# Refining a minibinder against a Bacteroides DUF5041 protein

The target is a DUF5041 domain-containing protein from Bacteroides.

Target sequence: MLCLCVVAGIADAQEKKSQVIQSEPQLEDIYNVLEAMDIHMFRFELKEFLNKVYTVTAYMDEYENGKSPKQVHNIRLGKNIQSLNAVPEEHRQAFREIKHIPEGKNEWENIKEMSIYLRKSNDSTSVCTINVPGTMKGGAPLKLQAIEKYHSYIYYPCLFKFQPIQDTDHLKIPLILYGSAWLDKQHDIIRFCGEREIDPEMKAEILKDIPHYFVIGIELKAEKE

Starting binder: GLRRKRENDTIIFIIDTTSEDDGNKYRIEVYVSEDSIYFIQYKLVDGEYIKTSEYNEKGVPKEHQKAFIKFQLKNTYGVTEDYDFDLD

Predicted structure:
Amino acid sequence: MLCLCVVAGIADAQEKKSQVIQSEPQLEDIYNVLEAMDIHMFRFELKEFLNKVYTVTAYMDEYENGKSPKQVHNIRLGKNIQSLNAVPEEHRQAFREIKHIPEGKNEWENIKEMSIYLRKSNDSTSVCTINVPGTMKGGAPLKLQAIEKYHSYIYYPCLFKFQPIQDTDHLKIPLILYGSAWLDKQHDIIRFCGEREIDPEMKAEILKDIPHYFVIGIELKAEKE
Amino acid sequence: GLRRKRENDTIIFIIDTTSEDDGNKYRIEVYVSEDSIYFIQYKLVDGEYIKTSEYNEKGVPKEHQKAFIKFQLKNTYGVTEDYDFDLD
């Protein structure tokens, strides 16, 4: 009968040996890949707005020094809460199964979260992608502007500050500011917005220094009755 | 307007509409295959259609596909016209 506890380790127990061990990538490694590709990803939880039926639209407003802001894109996402009452009765059970609606409920949460991705598609264009899981994936191109006297298109996103908002029939909530870096002519260096969070009233002085930026957000309009 | 065409095993509906919410012109394409319904929306901008959204649903039983298409068009794209979606 062999002793099982010692045989396998005798040759190696007397020498210290080291080896490289390959392991699984971690979430941090994925973030490093996104950073290397200059891809910015954000996720927003919208469950607190499920107290009322809203039609939700993603908007993208363009701001340029010396010009009035303009809405360059809008993407309808649909109602945040949907009802089986809008489905003919003979099809309702199938819809319940497709949408995973619990027994006893007649409504489902159509928009409770969203992701927004920003990436360059070429030197002078970024694409903003909007993903609403289980509902839709949308997107639109953003035309960038070069930094004065350089042939460089350098943009960085930053978040707006999210505060409790009193629920009304019409909400417009900015989420991301996507702004150009700029030449600080006094110091002859390239600067960019260093704010951690932008006040949604957009009164921060730094906004006057950004020559071109986009505000990406959502607009919620309540159903009448 | 609705247009319909068939490419192999896929039926394609093309819907041109004007949104009551914003006055913009849109095109929605609906691709119906054996067990997949794929929606693509385009917005008309300066004479060009720009893709603005997409959605794919799998596993809709055939007898429920017309109702699903009508619901999705009304709910997501605001298309209220009562079209005949011929799946034969």

All structures and binding changes here are computed by modelling each variant with the target, and none is measured.

## 1. Positions 52, 63 and 71

The first mutant changes the binder from T to I at position 52, E to P at 63 and F to V at 71. T52 makes a backbone hydrogen bond with target G139, E63 grazes target H91, and F71 nestles among target Q82, V87, F95 and W108.

If these substitutions are introduced, the predicted verdict for binding is severe impairment, so the starting design remains the parent. No reliable bound structure emerges. A proline in the helix and the loss of an aromatic ring are both plausible causes.

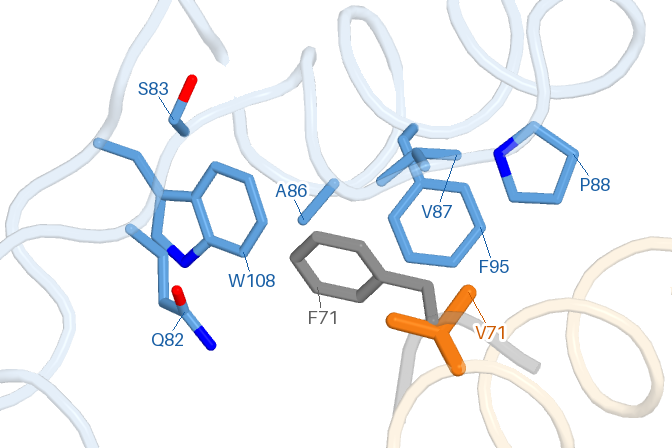
F to V at binder position 71 near target Q82, V87, F95 and W108, with the old side chain gray, the new one orange and target residues blue. The close-ups each come from a single predicted structure, whose polar contacts are dashed; the description keeps to bonds found in a majority of the models.

## 2. Positions 63, 67 and 71

Next come E to Y at position 63, A to I at 67 and F to Y at 71. E63 and A67 lie against target H91, and F71 occupies the largely hydrophobic pocket by target F95 and W108.

With these on the binder, predicted binding is down against the parent, which stays. Y63 meets target H91, I67 reaches target P88, H91 and F95, and Y71 hydrogen-bonds to target Q82. The added contacts do not explain the loss, though three larger side chains may crowd the helix face.

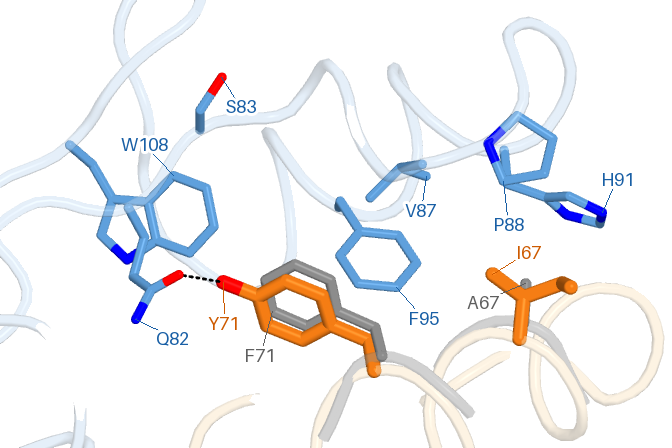
F to Y at position 71 and A to I at 67, near target Q82, P88, H91, F95 and W108.

## 3. Positions 61, 64 and 71

This mutant has P to S at position 61, H to S at 64 and F to W at 71. P61 has no lasting contact, H64 hydrogen-bonds to target H91 and touches A94, and F71 fills its pocket.

Provided these are present, the binder's predicted grip holds about level, and the parent is kept. S64 preserves the bond to target H91, while W71 lies against target Q82, F95, K99 and W108. Retaining a polar group at 64 and a ring at 71 may suffice, even though binder D22 loses its hydrogen bond to target N74.

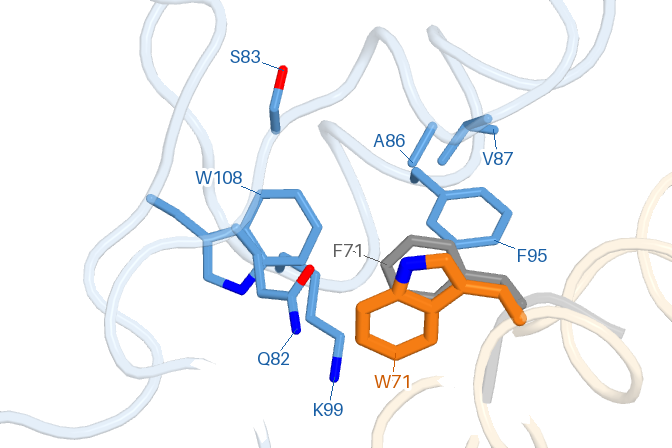
F to W at position 71, near target Q82, F95, K99 and W108.

## 4. Positions 43, 71 and 75

Here the substitutions are K to L at position 43, F to P at 71 and N to A at 75. K43 brushes target N74, F71 sits in the pocket, and N75 hydrogen-bonds to target Q82 and, through its backbone, to R76.

Basically, the trio pushes predicted binding downward, and the parent stands. P71 touches only target V87 and F95. A75 loses both earlier bonds but gains a backbone bond with target K79, a residue that now has binder K74's like charge nearby. An underfilled pocket and a distorted helix could both contribute.

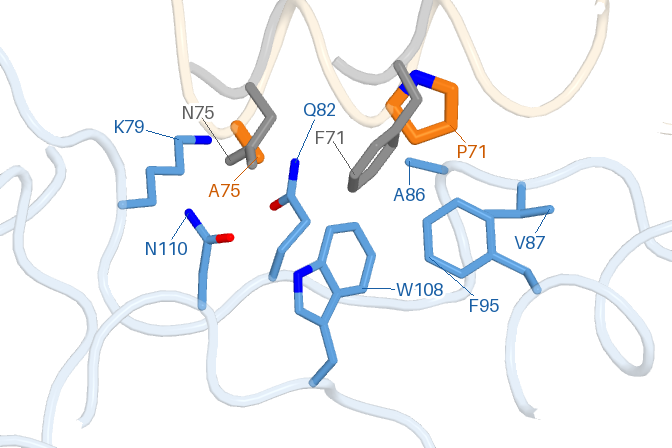
F to P at position 71 and N to A at 75, near target K79, Q82, V87 and F95.

## 5. Position 52

T to I at position 52 now appears alone. T52 lies in the binder strand that pairs with the target, backbone to backbone at G139.

When it is introduced, the complex is predicted to be tighter, and this mutant becomes the parent. I52 makes the same backbone bond, so the contacts do not account for the gain. Isoleucine suits strands and may offer a more hydrophobic surface beside the pairing. This substitution alone is therefore unlikely to explain mutant 1.

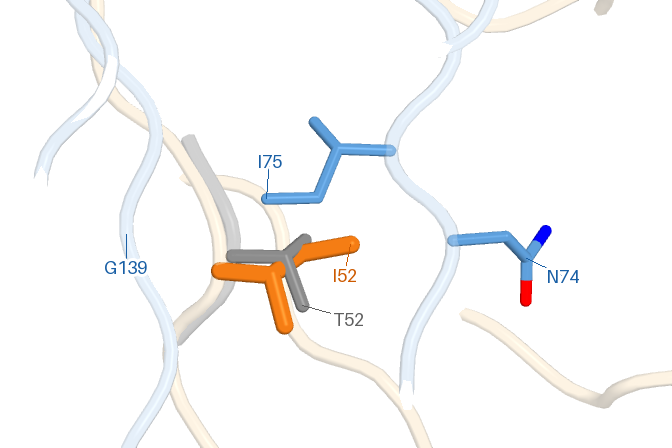
T to I at position 52, near target N74, I75 and G139.

## 6. Position 58

K to S at position 58 replaces a binder strand residue with no persistent target contact.

If it is introduced, the predicted verdict is essentially no change, and the parent stays. S58 also makes no lasting contact, which probably explains the tolerance. Binder Y55 picks up a hydrogen bond to target K99 without evident benefit.

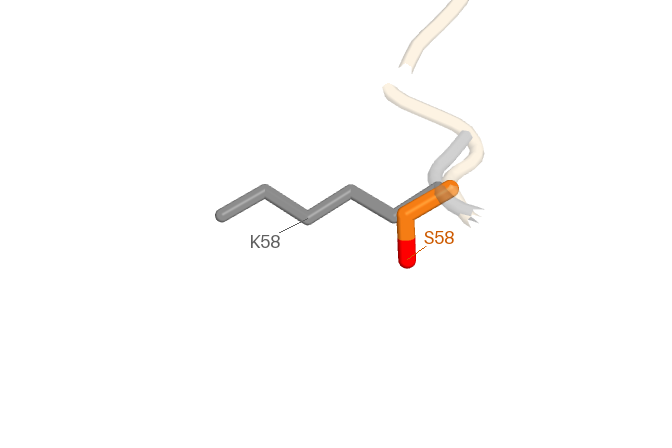
K to S at position 58, with no target residue close enough to draw.

## 7. Position 77

Y to D at position 77 alters a binder helix residue that only skims target R76.

With it on the binder, predicted binding is flat against the parent, which is retained. D77 forms a salt bridge with target R76, while binder Y55 trades its contacts with target G134 for a bond to K99. Exposed charge pairs often gain little, because water already satisfies both partners.

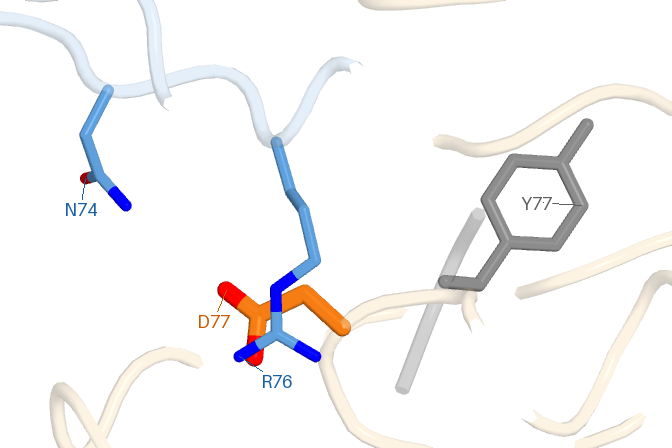
Y to D at position 77, near target N74 and R76.

## 8. Positions 24, 60 and 80

This mutant combines N to F at position 24, V to L at 60 and T to L at 80. N24 grazes target N74, V60 rests on target I98, and T80 has no regular contact.

Provided these are present, the binder's hold is predicted to tighten, and all three pass into the new parent. F24 lies against target Q71 and V72, L60 spans target A94 and I98, and L80 still makes no lasting contact. Binder K43 shifts its hydrogen bonding from target N74 to H73 and the backbone of V72. Broader hydrophobic coverage is a likely reason, though this mutant cannot apportion the credit.

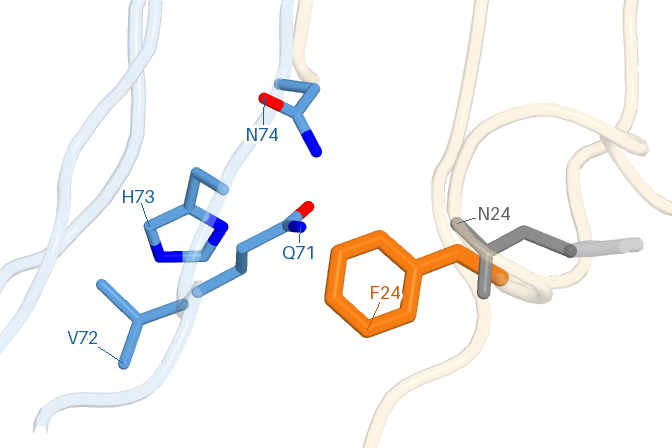
N to F at position 24, near target Q71, V72, H73 and N74.

## 9. Positions 60, 68 and 71

The binder now takes L to Y at position 60, F to L at 68 and F to L at 71. L60 covers target A94 and I98, F68 covers target F95 and I98, and F71's pocket now includes target A86.

Basically, these push predicted binding far downward, leaving the parent in place. The model cannot settle on a bound arrangement. Leucines may be poor stand-ins for two flat rings around target F95, and tyrosine may be too bulky at 60.

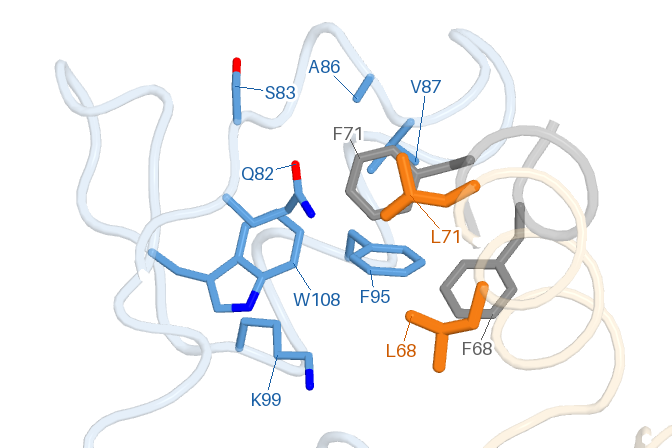
F to L at positions 71 and 68, near target V87, F95, K99 and W108.

## 10. Position 43

K to T at position 43 replaces the binder lysine that hydrogen-bonds to target H73 and the backbone of V72.

When it is introduced, the predicted complex is about as tight as before, and the parent carries on. T43 keeps neither bond, suggesting that they contribute little.

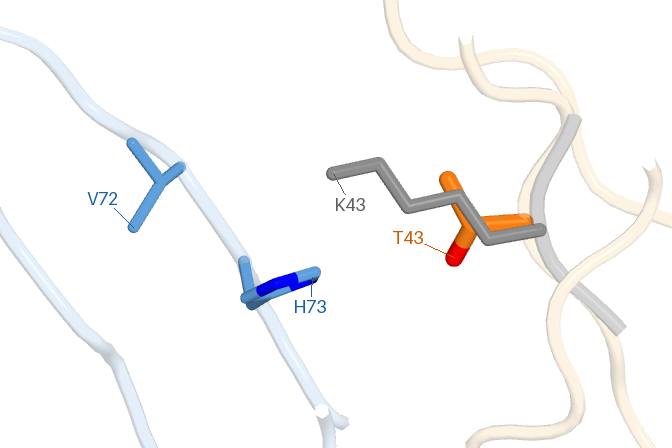
K to T at position 43, near target V72 and H73.

## 11. Positions 50, 53 and 55

Three substitutions fall in the binder's pairing strand: I to Y at position 50, S to I at 53 and Y to H at 55. I50 rests on target P141, S53 touches target M136, and Y55 lies on target T135 and hydrogen-bonds to K99.

If they are introduced, the predicted verdict is heavy impairment, and the parent remains. Y50 loses contact, H55 moves to target M136, and I53 meets target I75, M136 and G138. Binder D22 and F24 both let go, despite a new salt bridge from binder D21 to target R76. The altered strand may seat the whole sheet differently.

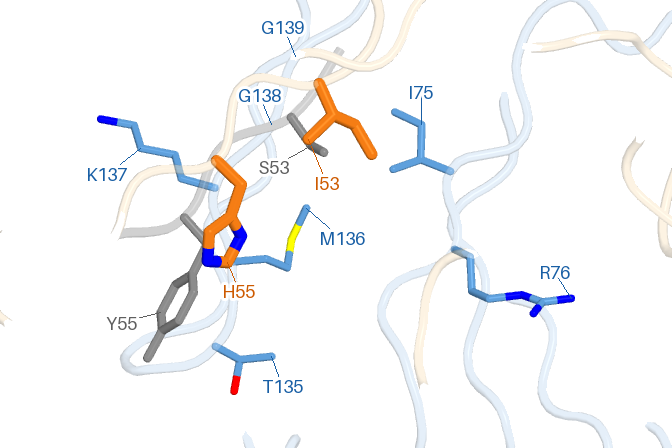
S to I at position 53 and Y to H at 55, near target I75, T135, M136 and G138.

## 12. Position 64

H to F at position 64 replaces the binder histidine that hydrogen-bonds to target H91 and touches A94.

With this on the binder, predicted binding is sharply down against the parent, which is kept. F64 contacts target H91, A94, F95 and I98 but cannot make the hydrogen bond, and binder F24 leaves target Q71 and V72. Since serine kept that bond in mutant 3, this site seems to favor a polar partner over hydrophobic bulk.

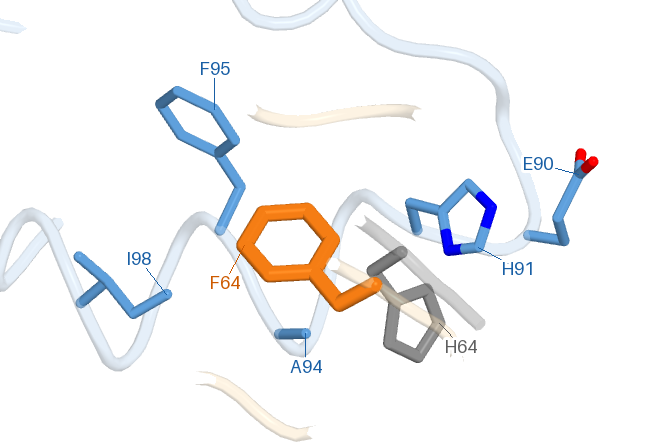
H to F at position 64, near target H91, A94, F95 and I98.

## 13. Positions 67, 68 and 77

Next are A to H at position 67, F to K at 68 and Y to F at 77. A67 fits against target H91 and F95, F68 against target F95 and I98, and Y77 now against target M136.

Provided these are present, the predicted hold loosens greatly, so the parent stays. No trustworthy complex is found. A charge on the hydrophobic patch and crowding at 67 are likelier causes than the mild change at 77, where even aspartate was tolerated.

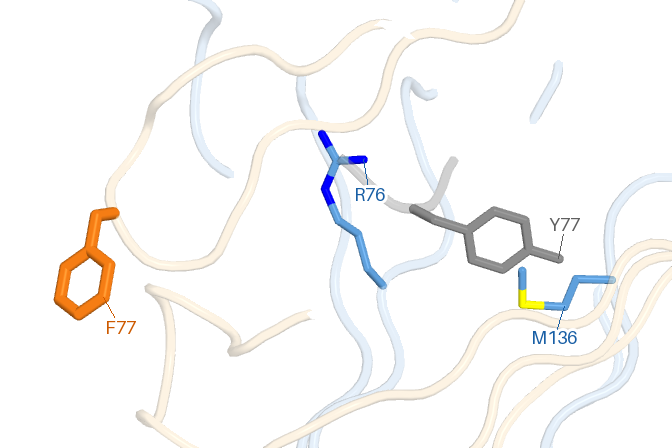
Y to F at position 77 near target R76 and M136, with the mutant overlaid on the parent's pose.

## 14. Position 24

F to D at position 24 replaces the binder ring lying on target Q71 and V72.

Basically, this pushes predicted binding downward, and F24 is retained. D24 merely brushes target N74, as the original asparagine did, and binder K43 returns to N74 too. This suggests that the ring supplied part of the gain in mutant 8, although the new charge may carry its own cost.

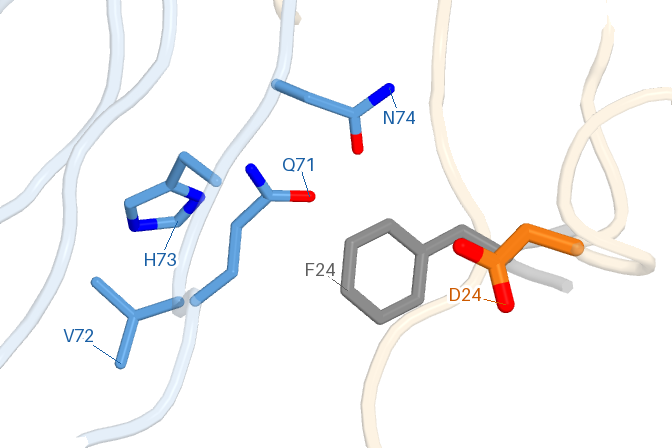
F to D at position 24, near target Q71, V72 and N74.

## 15. Positions 53, 71 and 78

This mutant has S to I at position 53, F to W at 71 and G to E at 78. S53 touches target M136, F71 fills its pocket, and G78 skims target R76.

When these are introduced, the predicted complex is much weaker, and the parent stands. I53 reaches target I75, W71 hydrogen-bonds to the backbone of target S83, and E78 forms a salt bridge with target R76. Yet binder D22 and F24 disengage. Mutant 11 shares both I53 and those losses, whereas mutant 3 tolerated W71, so bulk at 53 is a suspect, though never tested alone.

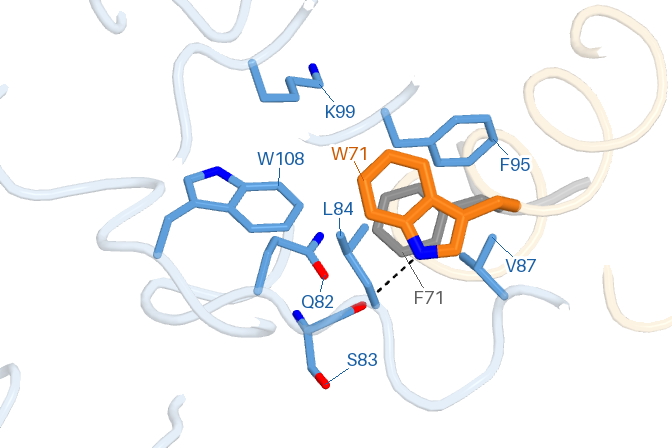
F to W at position 71, near target S83, V87, F95, K99 and W108.

## What the predictions favor

The best design is mutant 8, carrying N to F at position 24, T to I at 52, V to L at 60 and T to L at 80. It has a confidently modelled interface and is predicted to bind far better than the start.

Final binder: GLRRKRENDTIIFIIDTTSEDDGFKYRIEVYVSEDSIYFIQYKLVDGEYIKISEYNEKGLPKEHQKAFIKFQLKNTYGVLEDYDFDLD

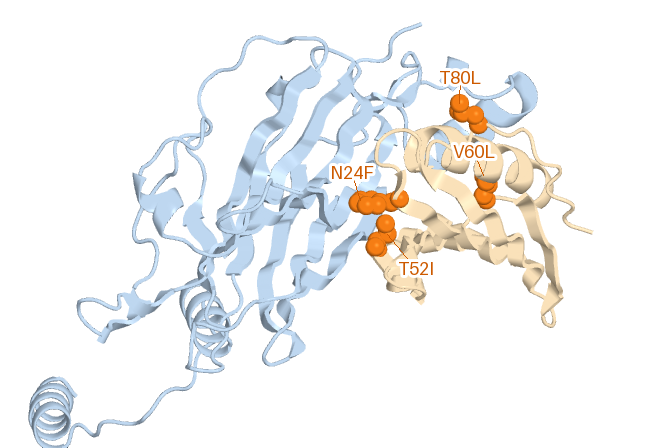
The final complex, with the target pale blue, the binder pale orange and the side chains that differ from the start as orange spheres.

The predictions favor a binder strand pairing with target K137 and G139 through positions 54 and 52, with isoleucine preferred over threonine at 52. The strand fares best with I50 on target P141, a small residue at 53 and Y55 by target T135 and K99. Beside it, a ring at 24 covers target Q71 and V72.

Against the target's helical patch, they favor phenylalanines at 68 and 71 around target F95, leucine at 60 over target A94 and I98, a small residue at 67, and a side chain at 64 that can hydrogen-bond to target H91. Binder positions 43, 58 and 77 appear forgiving.

The changes to avoid are phenylalanine at 64 and aspartate at 24 and, less certainly because they came in groups, loss of the rings at 68 or 71, helix prolines, and bulk at 53 or 67. No mutant with an added salt bridge to target R76 improves predicted binding.